The target is a bacterial thiamine-binding protein domain-containing protein.

Target sequence: MNVMVDLCIVPLGEGTSLSKYIAECTRILRGNGLKTTLHGFGTIIEGDWDEVFDSIKQCHLALHNELGVERITTTIKLGTRTDKAQSAEDKVNAVERLLSKP

Starting nanobody, numbered sequentially along the chain: QVQLVESGGGLVQAGGSLRLSCAASGFTIDPTFMHWYRQAPGKEREWVAAINGRTGRTHYADSVKGRFTISRDNAKNTVYLQMNSLKPEDTAVYYCNVWVFGREVPSGRYWGQGTQVTVSA

Folding the sequences together gives this model.
């Protein structure tokens, strides 16, 4: 089953610069073959349900074990559908087409 | 104790083939991601291929698609990288990497020691 996840991983107590943690998580997600789109409040991840959740767990392990993060709070907005295949880009494109109508 | 040992590296002429092995001990290969990385002299370590043990799905860096194949043998607790049509730019130390979701050993990402691959023109 494919899943679309909007992932927000927040290391707590790590100051104001979180880019290195997000970069490491992004490397993990992409190295697992997941379609990954960064945005201002998180990361859109698309792929197989089991692979996406395995990869989110790997992100937590890497941050704790390798980057020394003591506490992480993660927010996940997750969607699945069975009536048709649709990517995050398809959702955006559908809205953009409506906006371009005269 | 988790231990990963790469083997199968060597010197090969361009266009040739090699098969790398990564034998794991201290854990059973679980439905987790296993990877091959490589590092050329003076460059950063670069991801090459991944296999998910749960789904059997494989993923490749663009630079190796169509030439390299990752596979696994659960009975031997081993992952392989079949490298065909080798080019001089494939010259690097190749590392395997596994994720362990611990029952018998600490959870985390474990690396092998690397095996040298040298492709001559």
């Amino acid at each position: 089953m494919n899943v679309m996840v909007d992932l927000c991983i927040v290391p707590l107590g790590e100051g104001t610069s979180l880019s290195k943690y997000i970069a490491e998580c992004t490397r993990i997600l992409r190295g697992n073959g997941l379609k990954t789109t960064l945005h201002g409040f998180g990361t859109i991840i698309e792929g197989d349900w089991d692979e996406v959740f395995d990869s989110i767990k790997q992100c937590h392990l890497a941050l704790h074990n390798e980057l020394g993060v003591e506490r992480i709070t993660t927010t996940i907005k997750l969607g699945t559908r069975t009536d048709k295949a649709q990517s995050a880009e398809d959702k955006v494109n559908a809205v953009e087409r409506l906006l371009s109508k005269p | 104790q988790v231990q990963l040992v790469e083997s199968g590296g060597g010197l090969v002429q361009a266009g040739g083939s090699l098969r790398l092995s990564c034998a794991a001990s201290g854990f059973t290969i679980d439905p987790t991601f296993m990877h091959w990385y490589r590092q050329a002299p003076g460059k950063e370590r670069e991801w090459v291929a991944a296999i998910n043990g749960r789904t059997g799905r494989t993923h490749y860096a663009d630079s190796v698609k169509g030439r390299f194949t990752i596979s696994r043998d659960n009975a031997k607790n081993t992952v392989y990288l079949q490298m065909n049509s080798l080019k001089p730019e494939d010259t690097a130390v190749y590392y395997c990497n596994v994720w362990v979701f611990g029952r018998e050993v600490p959870s985390g990402r474990y690396w092998g020691q690397g095996t040298q691959v040298t492709v001559s023109a």

All structures here are computed, and every effect on binding is an estimate drawn from them that no experiment has tested.

The first variant is H59M/G108N. In CDR2, H59 lies against target N32 and G33 and hydrogen-bonds to the N32 backbone, while G108 in CDR3 only grazes target L61 and N65. With H59M/G108N, predicted binding holds steady, so the starting design remains the incumbent, the best design so far. M59 keeps the packing without the hydrogen bond, and N108 gains a hydrogen bond to target N65. Gains and losses may cancel.

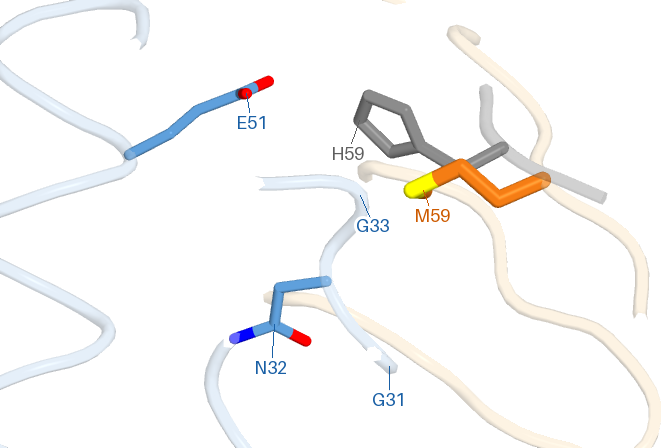
H59M beside target G31, N32, G33 and E51, with the old side chain gray, the new one orange and target residues blue. In every panel, a dashed line is a polar contact in that particular model; some don't hold up in repeat predictions, and the text doesn't count them.

F101L changes a CDR3 ring that rests on the target's helical residues K57, Q58 and L61. The F101L mutation is predicted to spare affinity for the target, and the incumbent stays. Leucine makes no lasting contact, which suggests that the ring's packing is dispensable in this design.

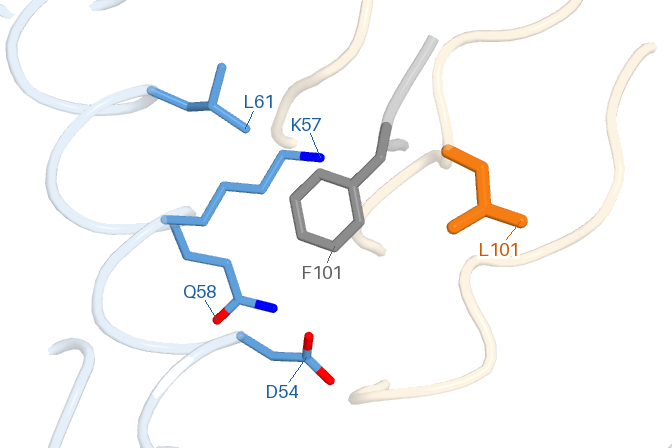
F101L with target D54, K57, Q58 and L61.

W99Y alters another CDR3 aromatic, which packs against target I28, Q58 and L61. Carrying W99Y, the modeled complex appears less stable than the incumbent, and the mutation is dropped. No reliable binding pose emerges, so there are no new contacts to read. Tyrosine's hydroxyl may be unwelcome on this largely nonpolar patch.

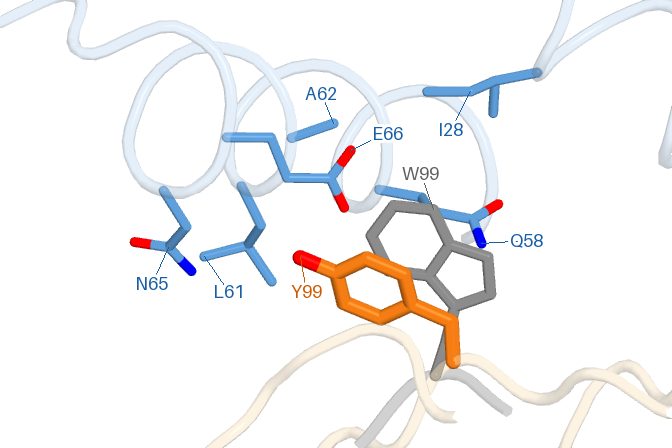
W99Y with target I28, Q58, L61, A62, N65 and E66.

N52M replaces a CDR2 asparagine that leans on target E51. With N52M, predicted binding improves, and this variant becomes the incumbent. Methionine reaches target N32 as well as E51. In CDR3, W99 gains a hydrogen bond to target Q58 and F101 extends to target D54, so the benefit may come partly from a better seating of the whole binder.

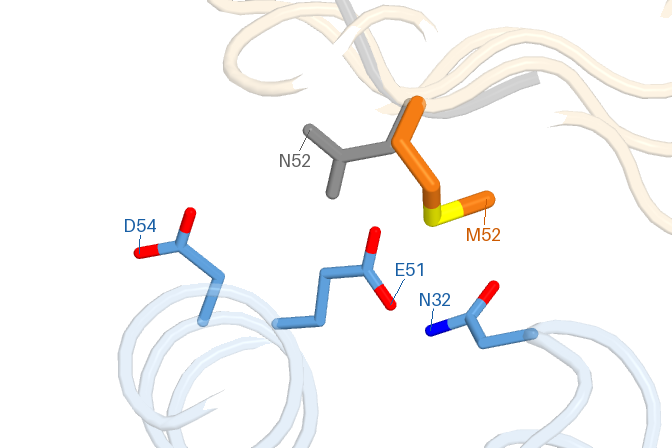
N52M with target N32, E51 and D54.

W99I/G108L puts two aliphatic side chains into CDR3. W99 now covers target I28, Q58, L61 and A62 and hydrogen-bonds to Q58, whereas G108 just brushes L61 and N65. The paired mutations are predicted to compromise affinity for the target and are not kept. I99 reaches only I28 and Q58, and L108 merely skims target N65 and E66. Reduced coverage of the patch is a plausible cause, although neither mutation is isolated.

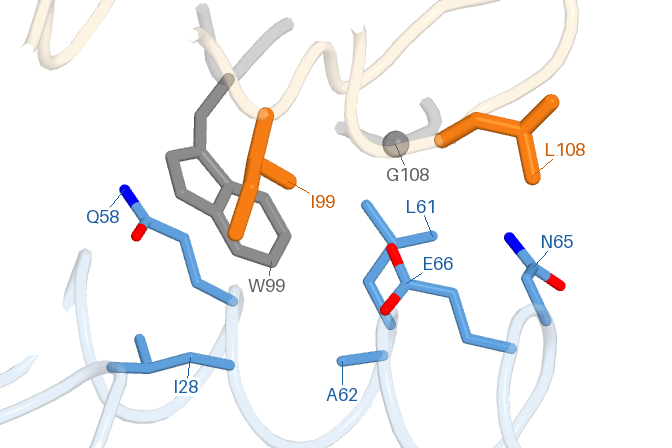
W99I/G108L with target I28, Q58, L61, A62, N65 and E66.

R109Y exchanges the CDR3 arginine that forms salt bridges with target E24 and E66. Carrying R109Y, the modeled complex appears far less stable than the incumbent, which stays. Tyrosine hydrogen-bonds to target Q58 instead, while binder W99 loses its own bond to Q58 and its contact with I28. A neutral ring cannot balance two carboxylates, and the lost bridges probably also helped hold CDR3 in place.

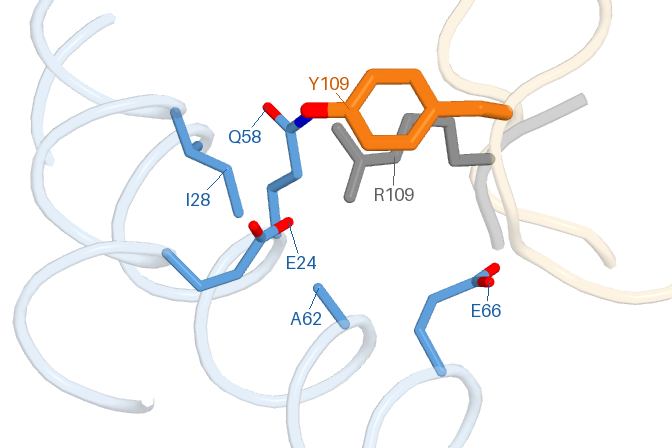
R109Y with target E24, I28, Q58, A62 and E66.

T55V/R57H changes two CDR2 residues that engage target E51, T55 through a hydrogen bond and packing, R57 through a salt bridge. With T55V/R57H, predicted binding weakens, and the pair is discarded. Valine has no hydroxyl and loses steady contact, while histidine packs against E51 and hydrogen-bonds to it. Binder R54 also loses its bridge to target D54. This acidic surface seems to prefer the original polar and charged partners, though the two effects cannot be separated.

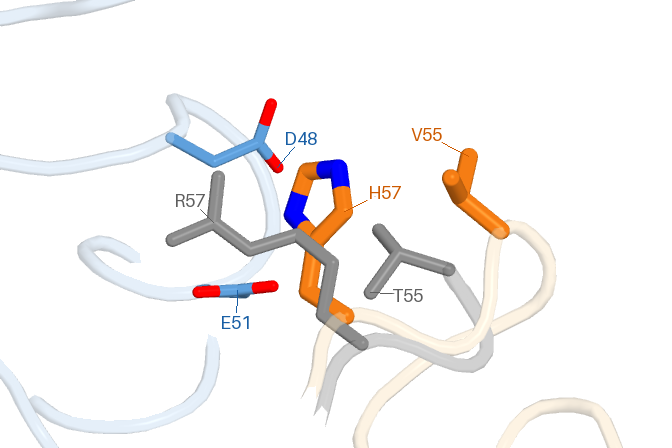
T55V/R57H with target D48 and E51.

R54V removes the CDR2 arginine that pairs with target D54. The R54V mutation is expected to spare affinity for the target, leaving the incumbent unchanged. Valine makes no persistent contact, so this salt bridge appears to contribute little, perhaps because water competes for the charges.

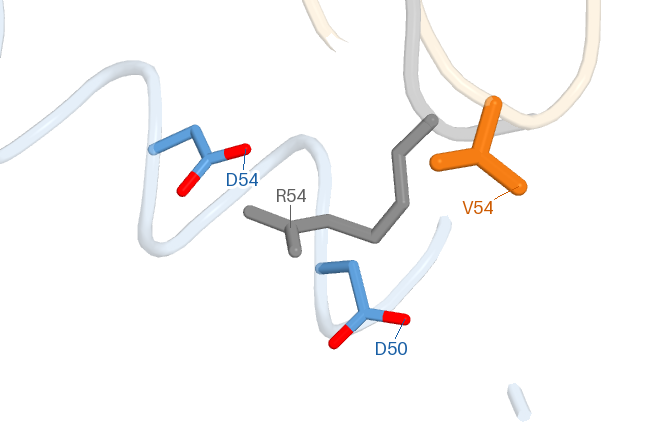
R54V with target D50 and D54.

R109N puts a short, neutral amide in place of the arginine bridging target E24 and E66. Carrying R109N, the modeled complex appears much less stable than the incumbent, and arginine is retained. The binder has no trustworthy pose. Both tyrosine and asparagine cost heavily here, which points to a need for positive charge with enough reach to meet both glutamates.

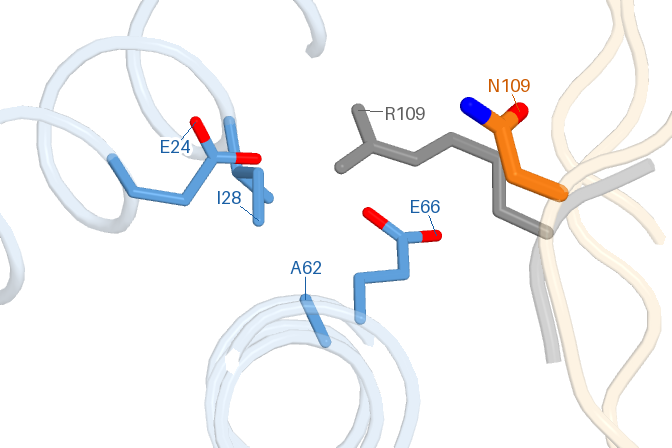
R109N with target E24, I28, A62 and E66.

F101E introduces an acid where the ring now contacts target D54, K57, Q58 and L61. With F101E, predicted binding is about unchanged, and the incumbent stands. Glutamate packs against target K57 and forms a salt bridge with it, and binder R57 picks up a bridge to target D48. These ion pairs may offset the lost ring contacts.

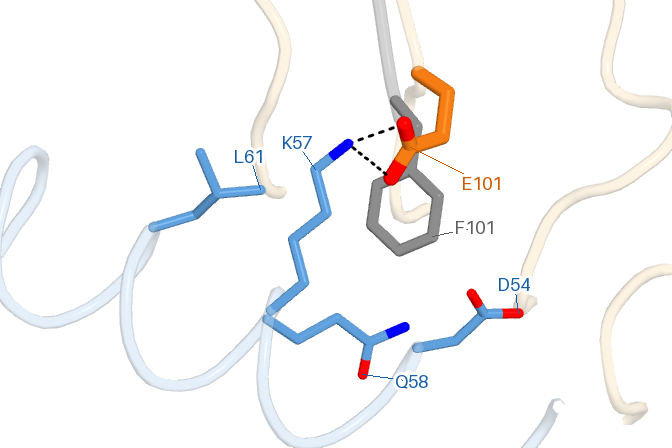
F101E with target D54, K57, Q58 and L61.

W99Y returns, this time alongside M52, where the tryptophan covers target I28, Q58, L61 and A62 and hydrogen-bonds to Q58. The W99Y mutation is predicted to compromise affinity for the target severely and is set aside. Again no dependable pose is found. A ring alone seems insufficient, possibly because the hydroxyl would be buried without a suitable partner.

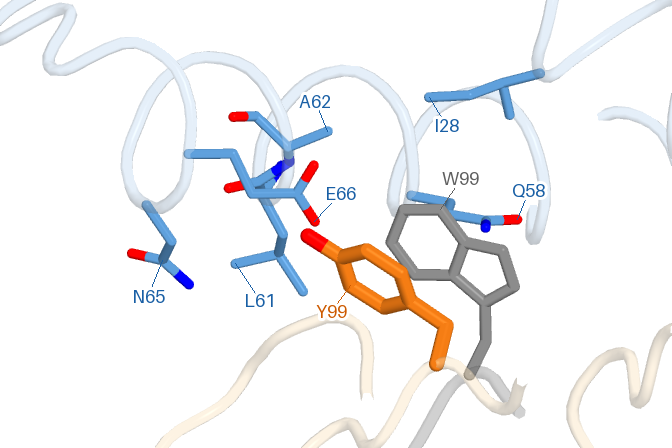
W99Y in the M52 design, with target I28, Q58, L61, A62, N65 and E66.

M52R/R54T moves an arginine within CDR2. Beforehand, M52 rests on target N32 and E51, and R54 bridges to target D54. Carrying M52R/R54T, the modeled complex appears less stable than the incumbent, so neither mutation is kept. R52 takes over the D54 bridge and touches E51 but not N32, while T54 makes no steady contact. Since R54V was tolerated, a poor fit of arginine at 52 is the likelier explanation, but it is not tested alone.

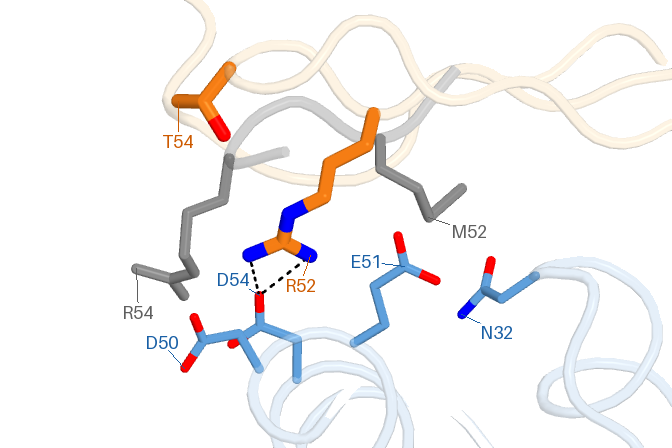
M52R/R54T with target N32, D50, E51 and D54.

F101G strips away the side chain lying on target D54, K57, Q58 and L61. With F101G, predicted binding weakens sharply, and phenylalanine stays. Glycine only grazes K57 and L61. Lost contacts alone do not explain this, because leucine was tolerated earlier with no steady contact. Glycine may make CDR3 too flexible to hold its binding shape.

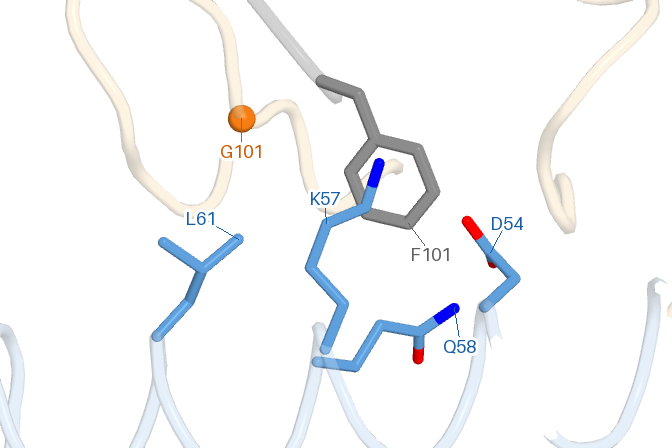
F101G with target D54, K57, Q58 and L61.

W99F/S107E changes two CDR3 positions. W99 sits on target I28, Q58, L61 and A62, with a hydrogen bond to Q58, and S107 touches target L61 while its backbone hydrogen-bonds to N65. Together the mutations are predicted to boost affinity for the target, giving a new incumbent. F99 covers the same four residues without the hydrogen bond. E107 keeps serine's contacts and adds a salt bridge to target K57. A nonpolar ring and a complementary charge both seem suited to this surface, but the credit belongs to the pair.

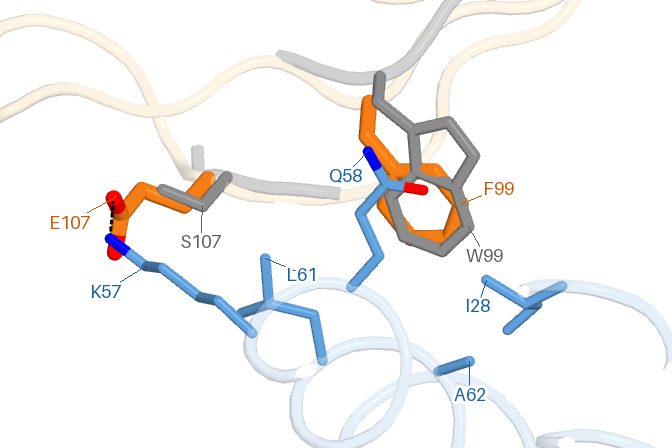
W99F/S107E with target I28, K57, Q58, L61 and A62.

R57N/H59F alters CDR2, where R57 forms a salt bridge with target E51 and H59 lies against target G33. Carrying R57N/H59F, the modeled complex appears less stable than the incumbent, and the pair is dropped. N57 packs against E51 and hydrogen-bonds to it, and F59 covers target N32 and G33. As with T55V/R57H, a hydrogen bond replaces the E51 salt bridge. That suggests the charge matters, though both variants carry a second mutation.

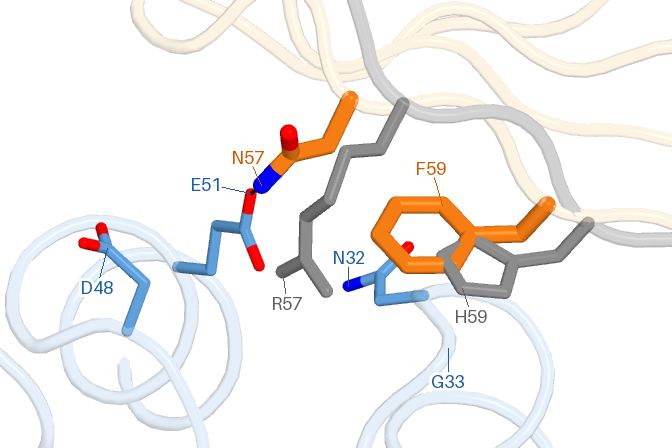
R57N/H59F with target N32, G33, D48 and E51.

M52S shortens the CDR2 side chain packed against target N32 and E51. With M52S, predicted binding improves, and this variant takes over as incumbent. Serine hydrogen-bonds to E51, binder R54 regains its bridge to target D54, and T55 settles against target D48 and E51. Methionine's earlier advantage therefore need not reflect a demand for bulk. A small hydroxyl probably serves the carboxylate directly while letting the loop approach the acidic surface.

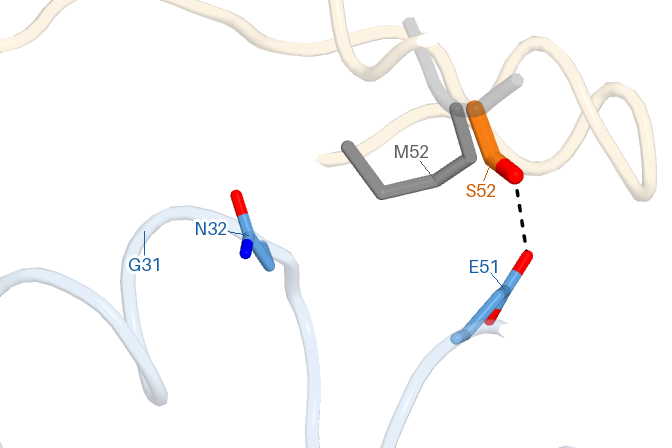
M52S with target G31, N32 and E51.

P31G replaces a CDR1 proline that makes only glancing contact with target D54. The P31G mutation is predicted to compromise affinity for the target, and proline is kept. Glycine's contact is equally marginal, and binder T55 loses its packing on target D48. Direct contacts explain little, but proline's rigidity may help organize the binding loops.

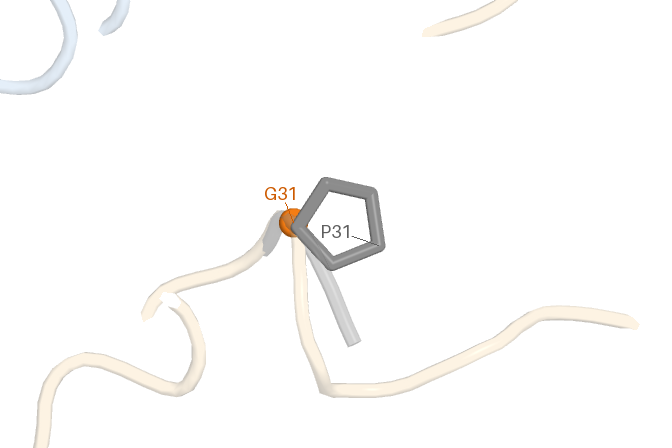
P31G, with no target residue near enough to be drawn.

E104S changes a CDR3 glutamate with no steady target contact. Carrying E104S, the modeled complex appears as stable as the incumbent, which is retained. Serine does not engage the target either, consistent with a position outside the interface.

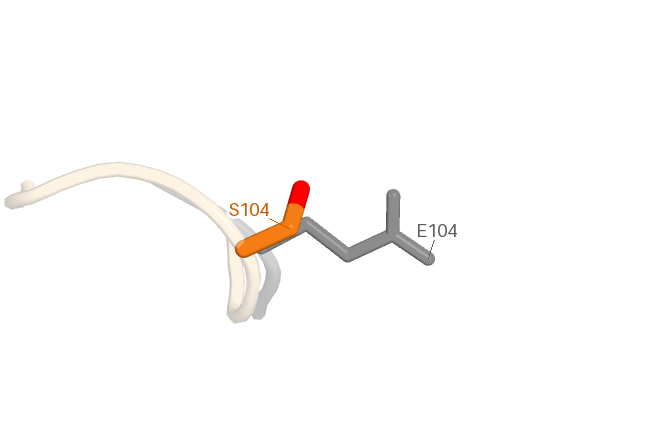
E104S, with no target residue close enough to show.

T32L/F101L combines a change at binder T32, a CDR1 residue without lasting target contact, with one at the ring on target D54, K57, Q58 and L61. With T32L/F101L, predicted binding holds steady, and the incumbent is unchanged. L32 also stays clear of the target, while L101 keeps D54, K57 and Q58 but loses L61. Position 101 again seems able to do without an aromatic ring.

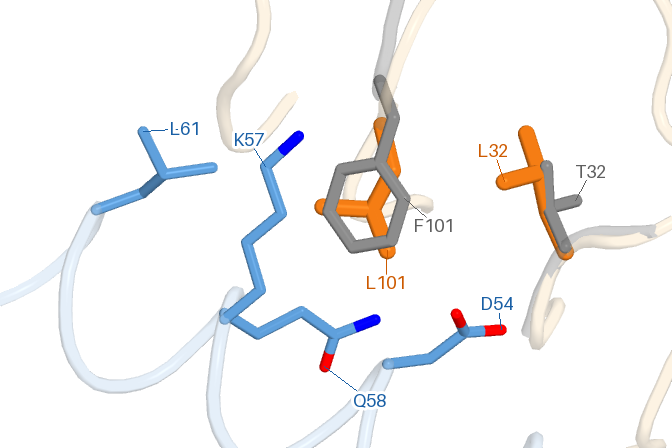
T32L/F101L with target D54, K57, Q58 and L61.

The best design overall carries N52S, W99F and S107E. It is predicted to bind far better than the start, and its interface is modeled with confidence.

Final sequence: QVQLVESGGGLVQAGGSLRLSCAASGFTIDPTFMHWYRQAPGKEREWVAAISGRTGRTHYADSVKGRFTISRDNAKNTVYLQMNSLKPEDTAVYYCNVFVFGREVPEGRYWGQGTQVTVSA

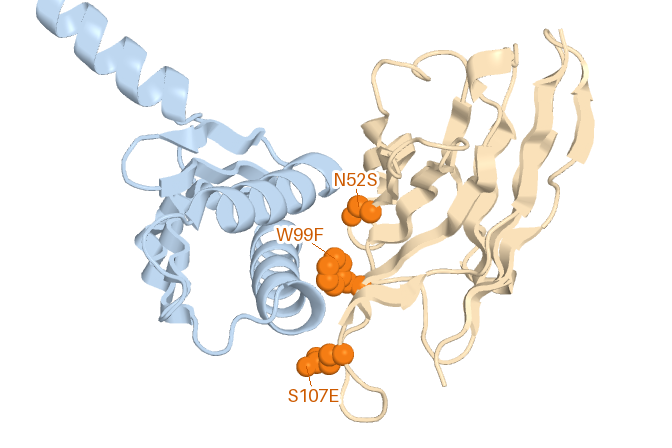
The final complex, with the target pale blue, the binder pale orange and side chains that differ from the start as orange spheres.

For this target, the predictions favor a CDR3 that combines nonpolar packing with matched charges. R109 should stay to bridge target E24 and E66. Position 99 suits phenylalanine or tryptophan over target I28, Q58, L61 and A62, and the preferred combination is F99 with E107, whose acid meets target K57. Position 101 accepts phenylalanine, leucine or glutamate.

In CDR2, the predictions favor hydrogen-bond donors and positive charge around target E51: serine at 52, with T55 and R57 retained, although the evidence for those two comes from paired mutations. The salt bridge from binder R54 appears optional. Binder F33, H35, W47 and H59 complete the interface along target residues 30 to 33, but none was varied alone.

The changes the predictions most clearly disfavor are tyrosine at 99, neutral replacements at 109, and glycine at 101 or at binder position 31, where the shape of the loops may matter more than direct contact.